# Antibody Fv designs against a cation transporter from Salicibibacter

The target was a cation transporter from Salicibibacter; the sequence used may be a single domain of it.

Target sequence: MKKIVFEIHPLTCVGCAKKIEDRFYEQSGILAINVYGQLGKILVRYDGSEINIEQLETILAELDYPIISKTTA

Starting design (VH and VL): VH: EVQLVESGAEVKKPGASVKVSCKASGYTFTSYIITWVRQAPGQGLEWMGWILPRHGNTNYAQRLQGRVTMTTDTSTSTAYMELRSLRSDDTAVYYCARISFEKDPDLQFTIDPWGQGTLVTVSS VL: DIQMTQSPSSLSASVGDRVTITCRASQSIEDDLNWYQQKPGKAPKLLISAASTLQSGVPSRFSGSGSGTDFTLTISSLQPDDFATYYCQQDEGKSLTFGQGTKLEIK

The predicted pose of the binder on its target:
């Protein structure tokens, strides 16, 4: 069960964190997600045999959230 | 209150199958992985596998691959574990449990809460 | 699969003793290790997550340490309620494997 943390710009809109969570949860490889909107951090636990990091990055790109940094933990 | 309630004890003969149910309540069933863990009398905990109800994807312990099937019914918030081709060494208490995760600082997976356990006895 | 080896398998101790239980992973699991307590006839109870994070309601005499492959659960001053079997469990891999357990008995 792999972990990754994405940094994005802090969220200021109502419901943006939930929209990100819902979009990630549409993918079968996503096991859990926490979006810390005020910190601009997204923690993802995922099944690396079903989804890879590039696909996770694509989800954020499609939602127009530029990734500042990423950390595998 | 988050609760997992399992079906009652079962007695089976070698070669039969068993299907244990686990009714979840007090949380969004599709948001959390359900795992199954068994414990033979006087023995340690043996992880059997997990299922993610959101999409139905599973991962089984290598020793049980081919003999175990885990399913869910999201309309009743119920998980099922079926073990086939039973042997006497499959005699155990079978637990369902939720994989929970902490928010700070990391998404740490923990097994909490647990069902009460279902005794399955396999005897000739 | 990642294998977890606990030591010792059983231990006799007296109330007030300091007890140390170790767990070794077959490969690095960083801090992705949990500790559980189990009493006879009951489901396991989560004590410690992420190697060292004490769960709510767990007495402060319990502590955990370690990272990588070597982990330790410590009970600083044993109480009567602490006689149980203890399990480590990893969640780094695809599997959720447990150590074989350490049975802590009253002397």
């Amino acid at each position: 069960m792999k972990k990754i943390v994405f940094e994005i710009h802090p969220l200021t809109c109502v419901g943006c964190a939930k929209k990100i969570e819902d979009r990630f949860y549409e993918q079968s490889g996503i096991l859990a997600i926490n979006v810390y909107g005020q910190l601009g951090k997204i923690l993802v636990r995922y099944d690396g045999s079903e989804i890879n990091i590039e696909q996770l990055e694509t989800i954020l790109a499609e939602l127009d959230y530029p990734i500042i940094s990423k950390t595998t933990a | 209150e988050v609760q997992l309630v399992e079906s009652g004890a079962e007695v089976k003969k070698p070669g039969a199958s068993v299907k244990v149910s686990c009714k979840a309540s007090g949380y969004t069933f599709t948001s959390y992985i359900i795992t199954w863990v068994r414990q033979a009398p006087g023995q340690g905990l043996e992880w059997m596998g997990w299922i993610l109800p959101r999409h139905g994807n599973t991962n089984y312990a290598q020793r049980l691959q081919g003999r175990v099937t885990m399913t869910t019914d999201t309309s009743t918030s119920t998980a099922y574990m079926e073990l086939r081709s039973l042997r006497s060494d499959d005699t155990a208490v079978y637990y369902c449990a939720r994989i929970s995760f902490e928010k700070d600082p990391d998404l740490q997976f923990t097994i909490d809460p647990w069902g009460q356990g279902t005794l399955v006895t396999v005897s000739s | 699969d990642i294998q977890m080896t606990q030591s010792p398998s059983s231990l006799s101790a007296s109330v007030g003793d300091r007890v140390t239980i170790t767990c070794r992973a077959s490969q690095s699991i960083e801090d992705d290790l949990n500790w559980y307590q189990q009493k006879p006839g009951k489901a396991p109870k989560l004590l410690i997550s992420a190697a060292s994070t004490l769960q709510s309601g767990v007495p402060s005499r319990f502590s955990g340490s370690g990272s990588g492959t070597d982990f330790t659960l410590t009970i600083s001053s044993l109480q009567p309620d602490d006689f149980a079997t203890y399990y480590c469990q990893q969640d780094e891999g695809k599997s959720l494997t447990f150590g074989q357990g350490t049975k802590l008995e009253i002397k």

The structures and outcomes below were all computed, not measured, and none has been tested experimentally; residues are numbered sequentially along each chain.

(1) VH D106E/VL D91W — predicted effect: neutral for binding. The current lead, at this point the starting design, was kept. In CDR-H3, VH Asp106 had only grazed target Lys3 and Leu43. Glu106 formed a salt bridge with Lys3, packed against Leu43 and made a backbone hydrogen bond to target Arg45. In CDR-L3, VL Asp91 had held Arg45 through a salt bridge and a backbone hydrogen bond; Trp91 gave up both and lay against target Met1 and Leu31. A salt bridge gained at one position may have offset the one lost at the other.

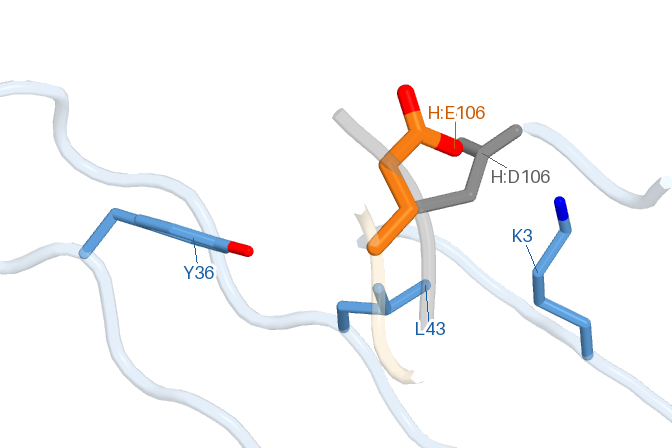
Close-up of VH D106E, with the old side chain in gray, the new one in orange and target residues Lys3, Tyr36 and Leu43 in blue. Dashes in these pictures mark polar contacts in a single prediction; only those that persist from model to model count as bonds in the text.

(2) With VH I33Y/I99N/D104K in place, binding was predicted to fall by a wide margin, and the current lead was unchanged. VH Ile33, in CDR-H1, had packed against target Leu31. In CDR-H3, Ile99 and Asp104 had made only marginal contact with target Met1 and Tyr36, respectively. The model could not place this design with confidence, so its new contacts are unknown. Polar groups on Tyr33 and Asn99 probably suited nonpolar Leu31 and Met1 less well than isoleucine did, but the three substitutions were not separated.

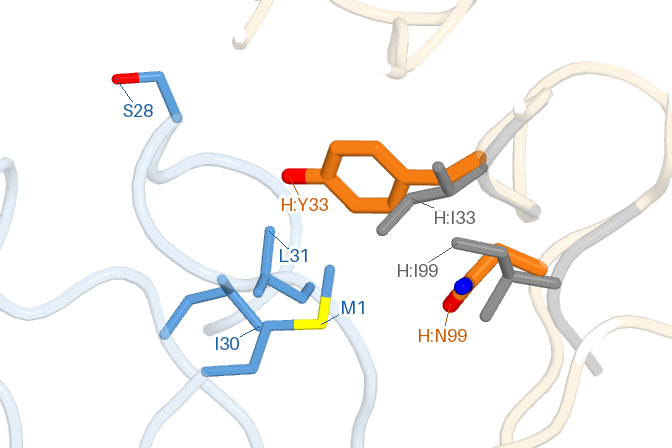
Close-up of VH I33Y and I99N, laid onto the earlier design's pose, with target residues Met1, Ser28, Ile30 and Leu31.

(3) Swapped into the current lead, VH L52D/VL D31P/VL K94L was predicted to impair binding severely, and the lead stayed in place. All three positions had sat at the edge of the interface: VH Leu52 (CDR-H2) near target Ser28, Ile30 and Leu31, VL Asp31 (CDR-L1) near Lys3, and VL Lys94 (CDR-L3) near Met1, Asp47 and Ser49. No reliable pose was obtained for the variant. L52D would have put a negative charge beside nonpolar Ile30 and Leu31, a plausible but unisolated cause.

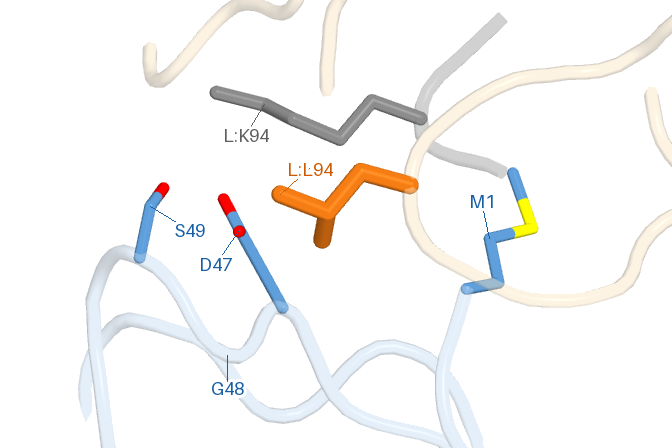
Close-up of VL K94L with target residues Met1, Asp47, Gly48 and Ser49.

(4) The predicted binding call for VH I33M/Q108A against the target was a gain, and this design became the current lead. VH Met33 kept the packing against target Leu31 that Ile33 had provided. In CDR-H3, Gln108 had brushed target Lys3 and Arg45, and Ala108 still brushed Arg45. Elsewhere, VL Lys94 gained a salt bridge with target Asp47, while VH Trp50 lost its packing against Met1. The new pairing of opposite charges may have helped; the two substitutions were not tested apart.

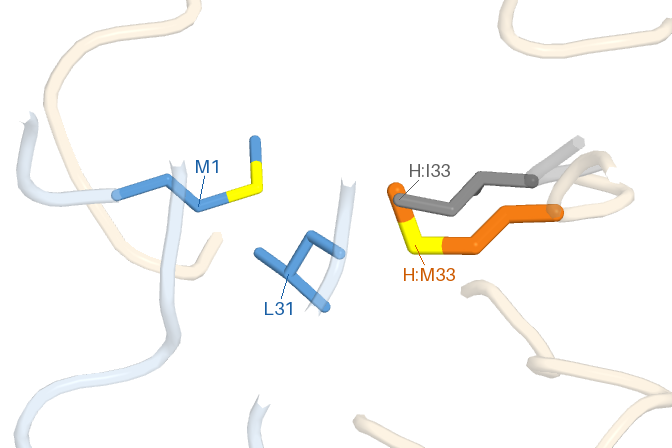
Close-up of VH I33M with target residues Met1 and Leu31.

(5) VH R54L/VL D91E can be thought of as a predicted downgrade to binding, and a large one; the current lead was retained. In CDR-H2, VH Arg54 had packed against target Tyr25, and its side chain had hydrogen-bonded to the backbone of Ile30. VL Asp91 had paired with Arg45. The modelled pose was too uncertain to show what replaced these contacts. Leucine has no polar group with which to restore the bond to Ile30, which probably counted against it, whereas D91E at least preserved the negative charge.

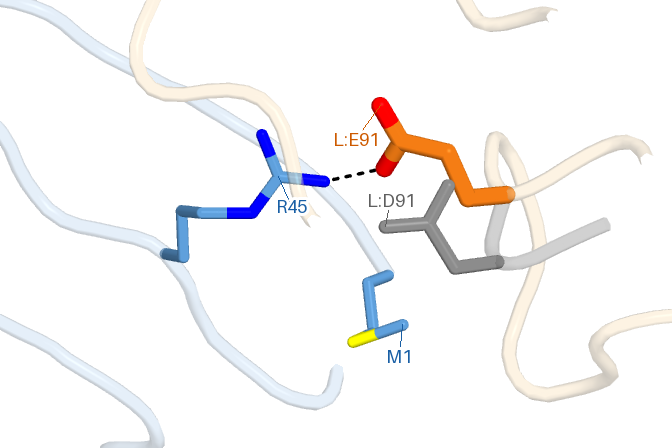
Close-up of VL D91E with target residues Met1 and Arg45.

(6) VH M33V/N57S — predicted effect: strongly unfavorable for binding. The current lead did not change. VH Met33 had packed against target Leu31, and the side chain of Asn57, in CDR-H2, had hydrogen-bonded to the backbone of target Ser28. With no dependable pose for the variant, the fate of either contact could not be read. Valine is smaller than either methionine or the original isoleucine and may have covered Leu31 less fully, though N57S could equally have contributed.

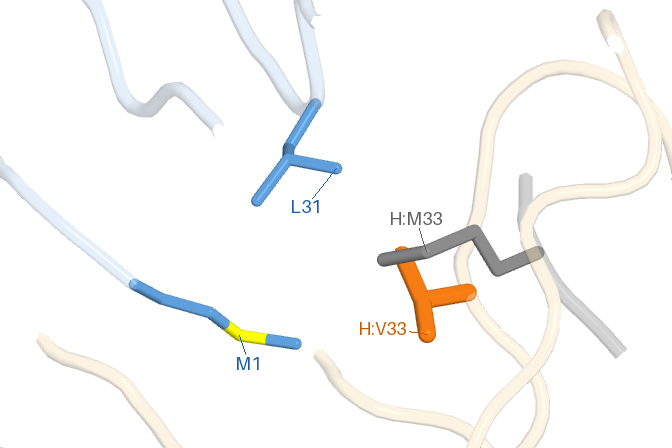
Close-up of VH M33V with target residues Met1 and Leu31.

(7) With VH M33V/R54K/H55Y in place, binding was predicted to fall steeply, and the current lead stood. VH His55, in CDR-H2, had hydrogen-bonded through its side chain to the backbone of target Tyr25 and packed against Glu26, Gln27 and Ser28. Its neighbor Arg54 had contacted Tyr25 and Ile30. The variant's placement was again unreliable. Lysine kept the positive charge at position 54, so charge alone was evidently not enough to rescue this combination. Which of the three changes did the damage remains open.

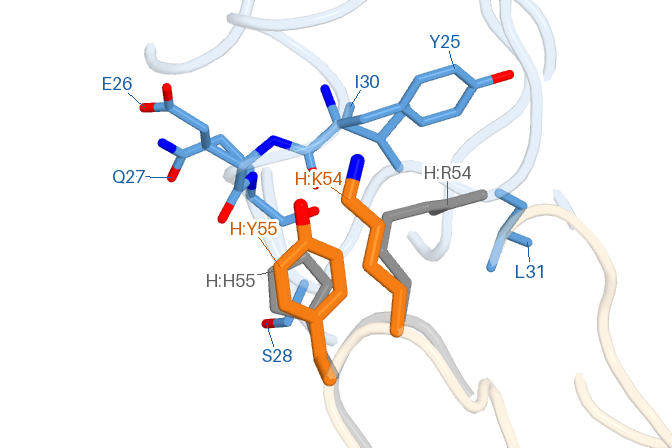
Close-up of VH H55Y and R54K, laid onto the earlier design's pose, with target residues Tyr25, Glu26, Gln27, Ser28, Ile30 and Leu31.

(8) Swapped into the current lead, VH A108Q/VL L96Y was predicted to impair binding to the target heavily, and the lead was kept. A108Q restored the starting residue at a CDR-H3 position that only skimmed target Arg45. VL Leu96, in CDR-L3, had packed against target Met1. The model settled on no trustworthy arrangement for the pair. Tyrosine is bulkier than leucine and carries a polar hydroxyl, so it may have fitted less well beside Met1, but the contribution of A108Q cannot be excluded.

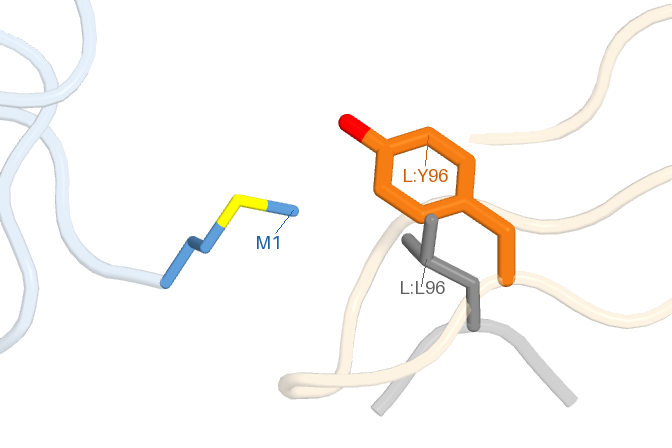
Close-up of VL L96Y with target residue Met1.

(9) The predicted binding call for VH H55S/D104R/F109W against the target was a large loss, leaving the current lead as it was. VH His55 had covered target Glu26, Gln27 and Ser28 and bonded to the backbone of Tyr25. Asp104 had only grazed Tyr36. Phe109, in CDR-H3, had packed against Met1, Leu31, Ala32 and Arg45. New contacts could not be assigned with confidence. Serine is much smaller than histidine and probably could not cover the same loop, while the effects of D104R and F109W remain unresolved.

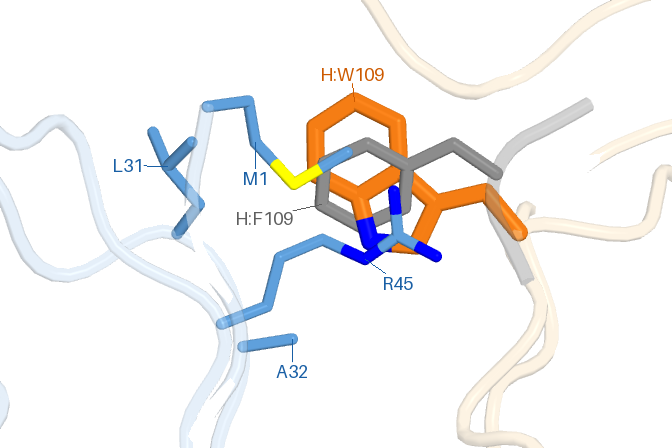
Close-up of VH F109W with target residues Met1, Leu31, Ala32 and Arg45.

(10) VH R54L/F101W/VL E30W can be thought of as a predicted downgrade to binding, again a large one, and the current lead was unchanged. VH Arg54 had contacted target Tyr25 and the backbone of Ile30, Phe101 (CDR-H3) had packed against Ala32, and VL Glu30 (CDR-L1) had lightly touched Ala73. The resulting pose was not credible enough to interpret. R54L also appeared in design 5, and the loss of arginine's polar side chain is a reasonable suspect in both, though neither design isolates it from its partners.

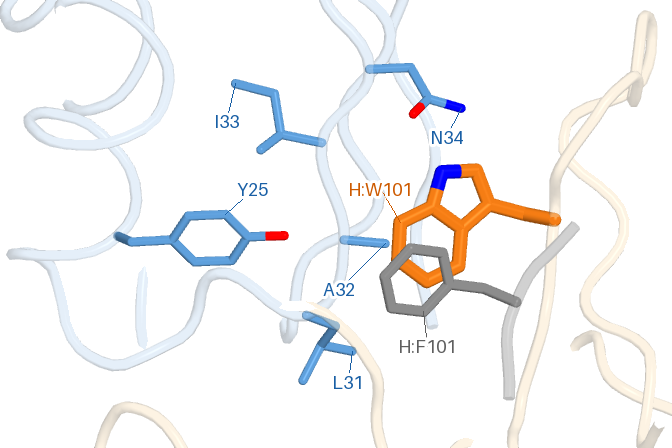
Close-up of VH F101W with target residues Tyr25, Leu31, Ala32, Ile33 and Asn34.

(11) VH R54M/H55L/L107T — predicted effect: strongly unfavorable for binding. The current lead was retained. Arg54 and His55 had each used a side chain to hydrogen-bond to the target backbone, at Ile30 and Tyr25. Leu107, in CDR-H3, had packed against Ala32, Ile33, Asn34, Leu43, Val44 and Arg45, with a backbone hydrogen bond to Arg45. The variant had no clear predicted placement. Methionine and leucine are poorly suited to replacing those polar contacts, a likely but not separately tested part of the loss.

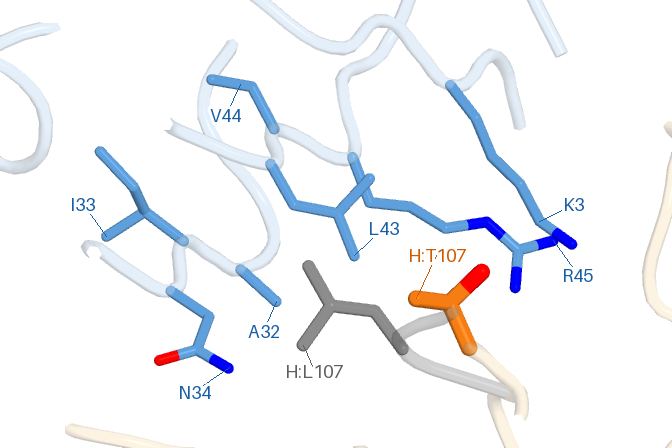
Close-up of VH L107T, laid onto the earlier design's pose, with target residues Lys3, Ala32, Ile33, Asn34, Leu43, Val44 and Arg45.

(12) With VH N57L/VL D91T/VL K94N in place, binding was predicted to rise, and this design became the current lead. VH Leu57 exchanged a side-chain hydrogen bond to the Ser28 backbone for packing against target Asp47 and Glu50. VL Thr91 gave up Asp91's links to Arg45 and only skimmed Met1. VL Asn94 replaced Lys94's salt bridge to Asp47 with a hydrogen bond and lost the bond to Ser49. VH Trp50 regained Met1, and VH Asp106 gained a salt bridge with Lys3 and a backbone hydrogen bond to Arg45. These gains may have outweighed the losses, which included the salt bridge between VL Asp32 and Lys3.

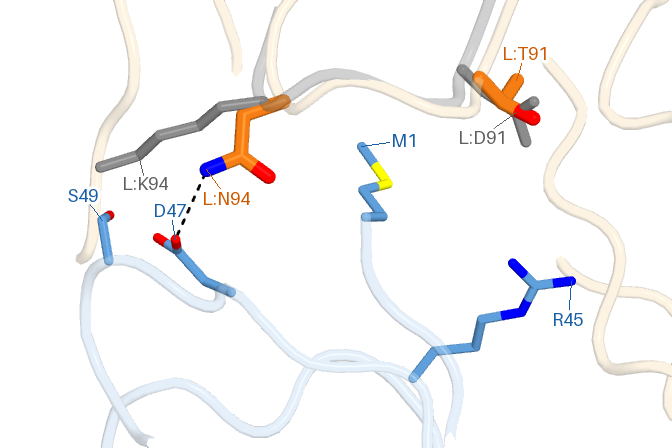
Close-up of VL K94N and D91T with target residues Met1, Arg45, Asp47 and Ser49.

(13) Swapped into the current lead, VH L107K/F109T/VL E30Q was predicted to impair binding severely, and the lead was kept. VH Lys107 retained the backbone hydrogen bond to target Arg45 but lost leucine's packing against Ala32, Ile33, Asn34, Leu43 and Arg45. Thr109 merely touched Met1 and Arg45, where Phe109 had packed against both and Ala32. VL Gln30 exchanged packing on Ala73 for a hydrogen bond to its backbone. Asp106 of VH and Asp32 of VL also lost their salt bridges, to Lys3 and Arg45. Replacing two large nonpolar side chains with polar ones probably weakened the center of the interface, despite new packing by VH Leu52 and Phe101.

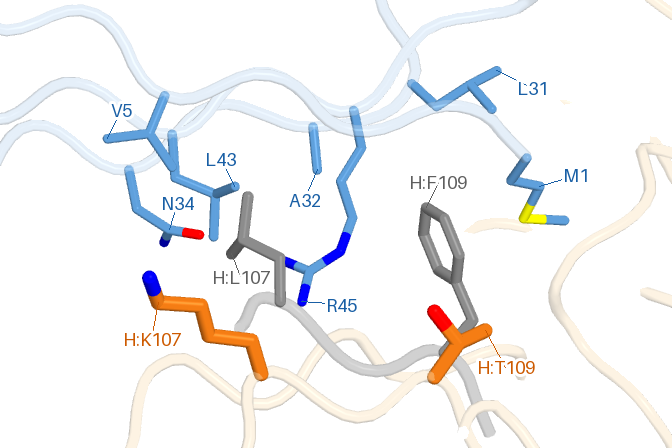
Close-up of VH L107K and F109T with target residues Met1, Val5, Leu31, Ala32, Asn34, Leu43 and Arg45.

(14) The predicted binding call for VH D104T/T110S/VL E92Y against the target was a gain, and this design became the current lead. In CDR-H3, VH Asp104 had hydrogen-bonded to target Tyr36, whereas Thr104 made no steady contact. Position 110 had none before or after. In CDR-L3, VL Tyr92 preserved the backbone-to-backbone hydrogen bonding with Met1 that Glu92 had made. The contacts therefore show a loss and no compensating gain, and they do not explain the improvement.

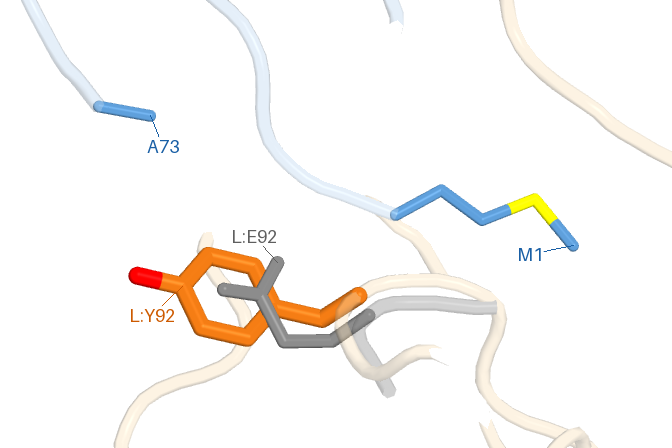
Close-up of VL E92Y with target residues Met1 and Ala73.

(15) VL T53R can be thought of as a predicted upgrade to binding, and this design became the current lead. Position 53, in CDR-L2, made no steady contact with the target as threonine or as arginine. The one recorded change lay elsewhere: VH Asp106 lost its salt bridge with target Lys3. As the only substitution made, T53R can be credited with the predicted gain, but the contacts offer no reason for it.

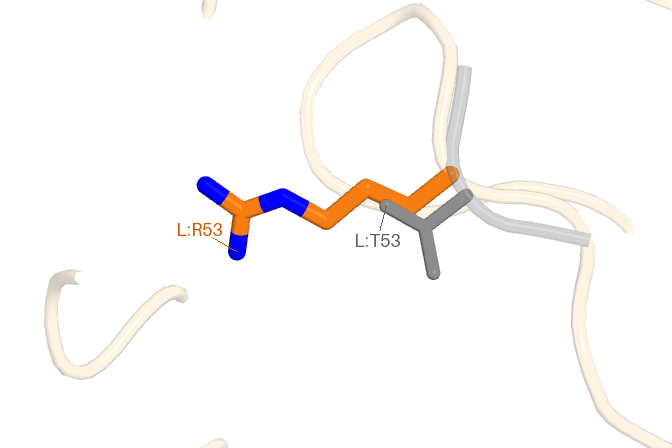
Close-up of VL T53R, with no target residue close enough to be drawn.

(16) VH L57N/K103F/T104S — predicted effect: strongly unfavorable for binding. The current lead was unchanged. VH Asn57 gave up leucine's packing against target Glu50 and returned to Ser28, packing there and hydrogen-bonding to its backbone. In CDR-H3, Phe103 kept Lys103's backbone hydrogen bonds to Asn34 and Tyr36 and its packing on Asn34, and Ser104, like Thr104, only grazed Tyr36. Losing the nonpolar side chain at position 57 may have contributed, but the contacts do not account for so large a drop.

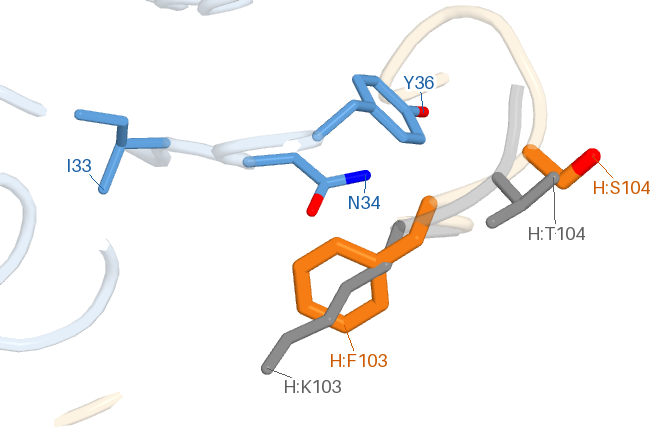
Close-up of VH K103F and T104S with target residues Ile33, Asn34 and Tyr36.

(17) With VH R54I/K103R/D106E in place, binding was predicted to fall by a wide margin, and the current lead was kept. VH Ile54 still packed against target Tyr25 but lost arginine's hydrogen bond to the Ile30 backbone. Arg103 added a salt bridge with Glu21 and hydrogen bonds to Asn34 and the backbone of Ile33. Glu106 kept its backbone bond to Arg45. Pro105 exchanged its bond to Tyr36 for one to Lys3, and VL Glu30 lost Ala73. The loss of Arg54's polar contact is a plausible contributor; the extra bonds from Arg103 evidently did not compensate.

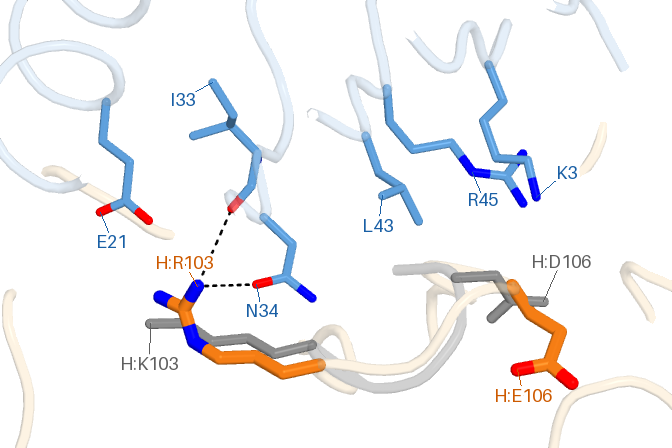
Close-up of VH K103R and D106E with target residues Lys3, Glu21, Ile33, Asn34, Leu43 and Arg45.

(18) Swapped into the current lead, VH H55M/L107S/VL T91V was predicted to impair binding heavily, and the lead stood. VH His55 had engaged target residues Tyr25 to Ser28, Leu107 had packed across Ala32, Ile33, Asn34, Leu43 and Arg45, and VL Thr91 had paired backbone-to-backbone with Met1. The variant yielded no firm pose. Serine is small and polar, so it probably could not replace leucine's packing, although the other two substitutions may also have mattered.

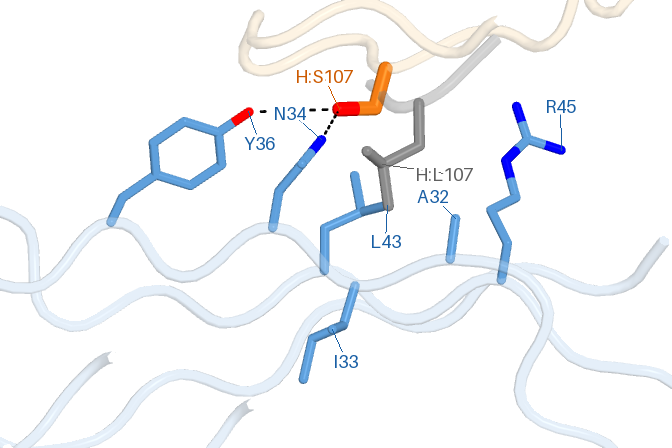
Close-up of VH L107S with target residues Ala32, Ile33, Asn34, Tyr36, Leu43 and Arg45.

Design 15 was therefore the best overall, and it was predicted to bind far better than the starting design.

Final sequence (VH and VL): VH: EVQLVESGAEVKKPGASVKVSCKASGYTFTSYMITWVRQAPGQGLEWMGWILPRHGLTNYAQRLQGRVTMTTDTSTSTAYMELRSLRSDDTAVYYCARISFEKTPDLAFSIDPWGQGTLVTVSS VL: DIQMTQSPSSLSASVGDRVTITCRASQSIEDDLNWYQQKPGKAPKLLISAASRLQSGVPSRFSGSGSGTDFTLTISSLQPDDFATYYCQQTYGNSLTFGQGTKLEIK

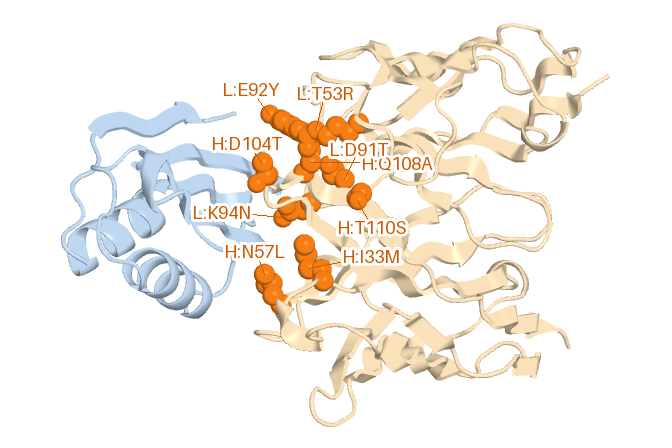
The whole final complex, with the target in pale blue, the binder in pale orange and the side chains that differ from the start as orange spheres.

## What this target wants from a binder

The predictions favor a nonpolar center framed by polar contacts. VH Leu107 and Phe109 cover the target strands around Ala32 and Arg45, and every design that replaced either one was predicted to be far worse. Large nonpolar side chains are the safer choice there; small or polar ones are best avoided. At VH position 33, methionine appeared in a winning combination, while valine and tyrosine appeared only in losing ones.

In CDR-H2, the predictions favor keeping Arg54 and His55, whose side chains reach the target backbone at Ile30 and Tyr25. No tested replacement succeeded, although each was combined with other changes. Leucine at VH position 57 was favored in combination, and designs with serine or a return to asparagine did poorly.

In VL, backbone pairing with Met1 tolerated threonine at position 91 and tyrosine at position 92. Leu96 is best kept nonpolar, with the caution that its only replacement was tested alongside another change. Asn94 can hold Asp47 without a full charge. Arg53 was favored on its own, for reasons the contacts do not reveal. Added hydrogen bonds or salt bridges should not be taken as a guarantee of better predicted binding.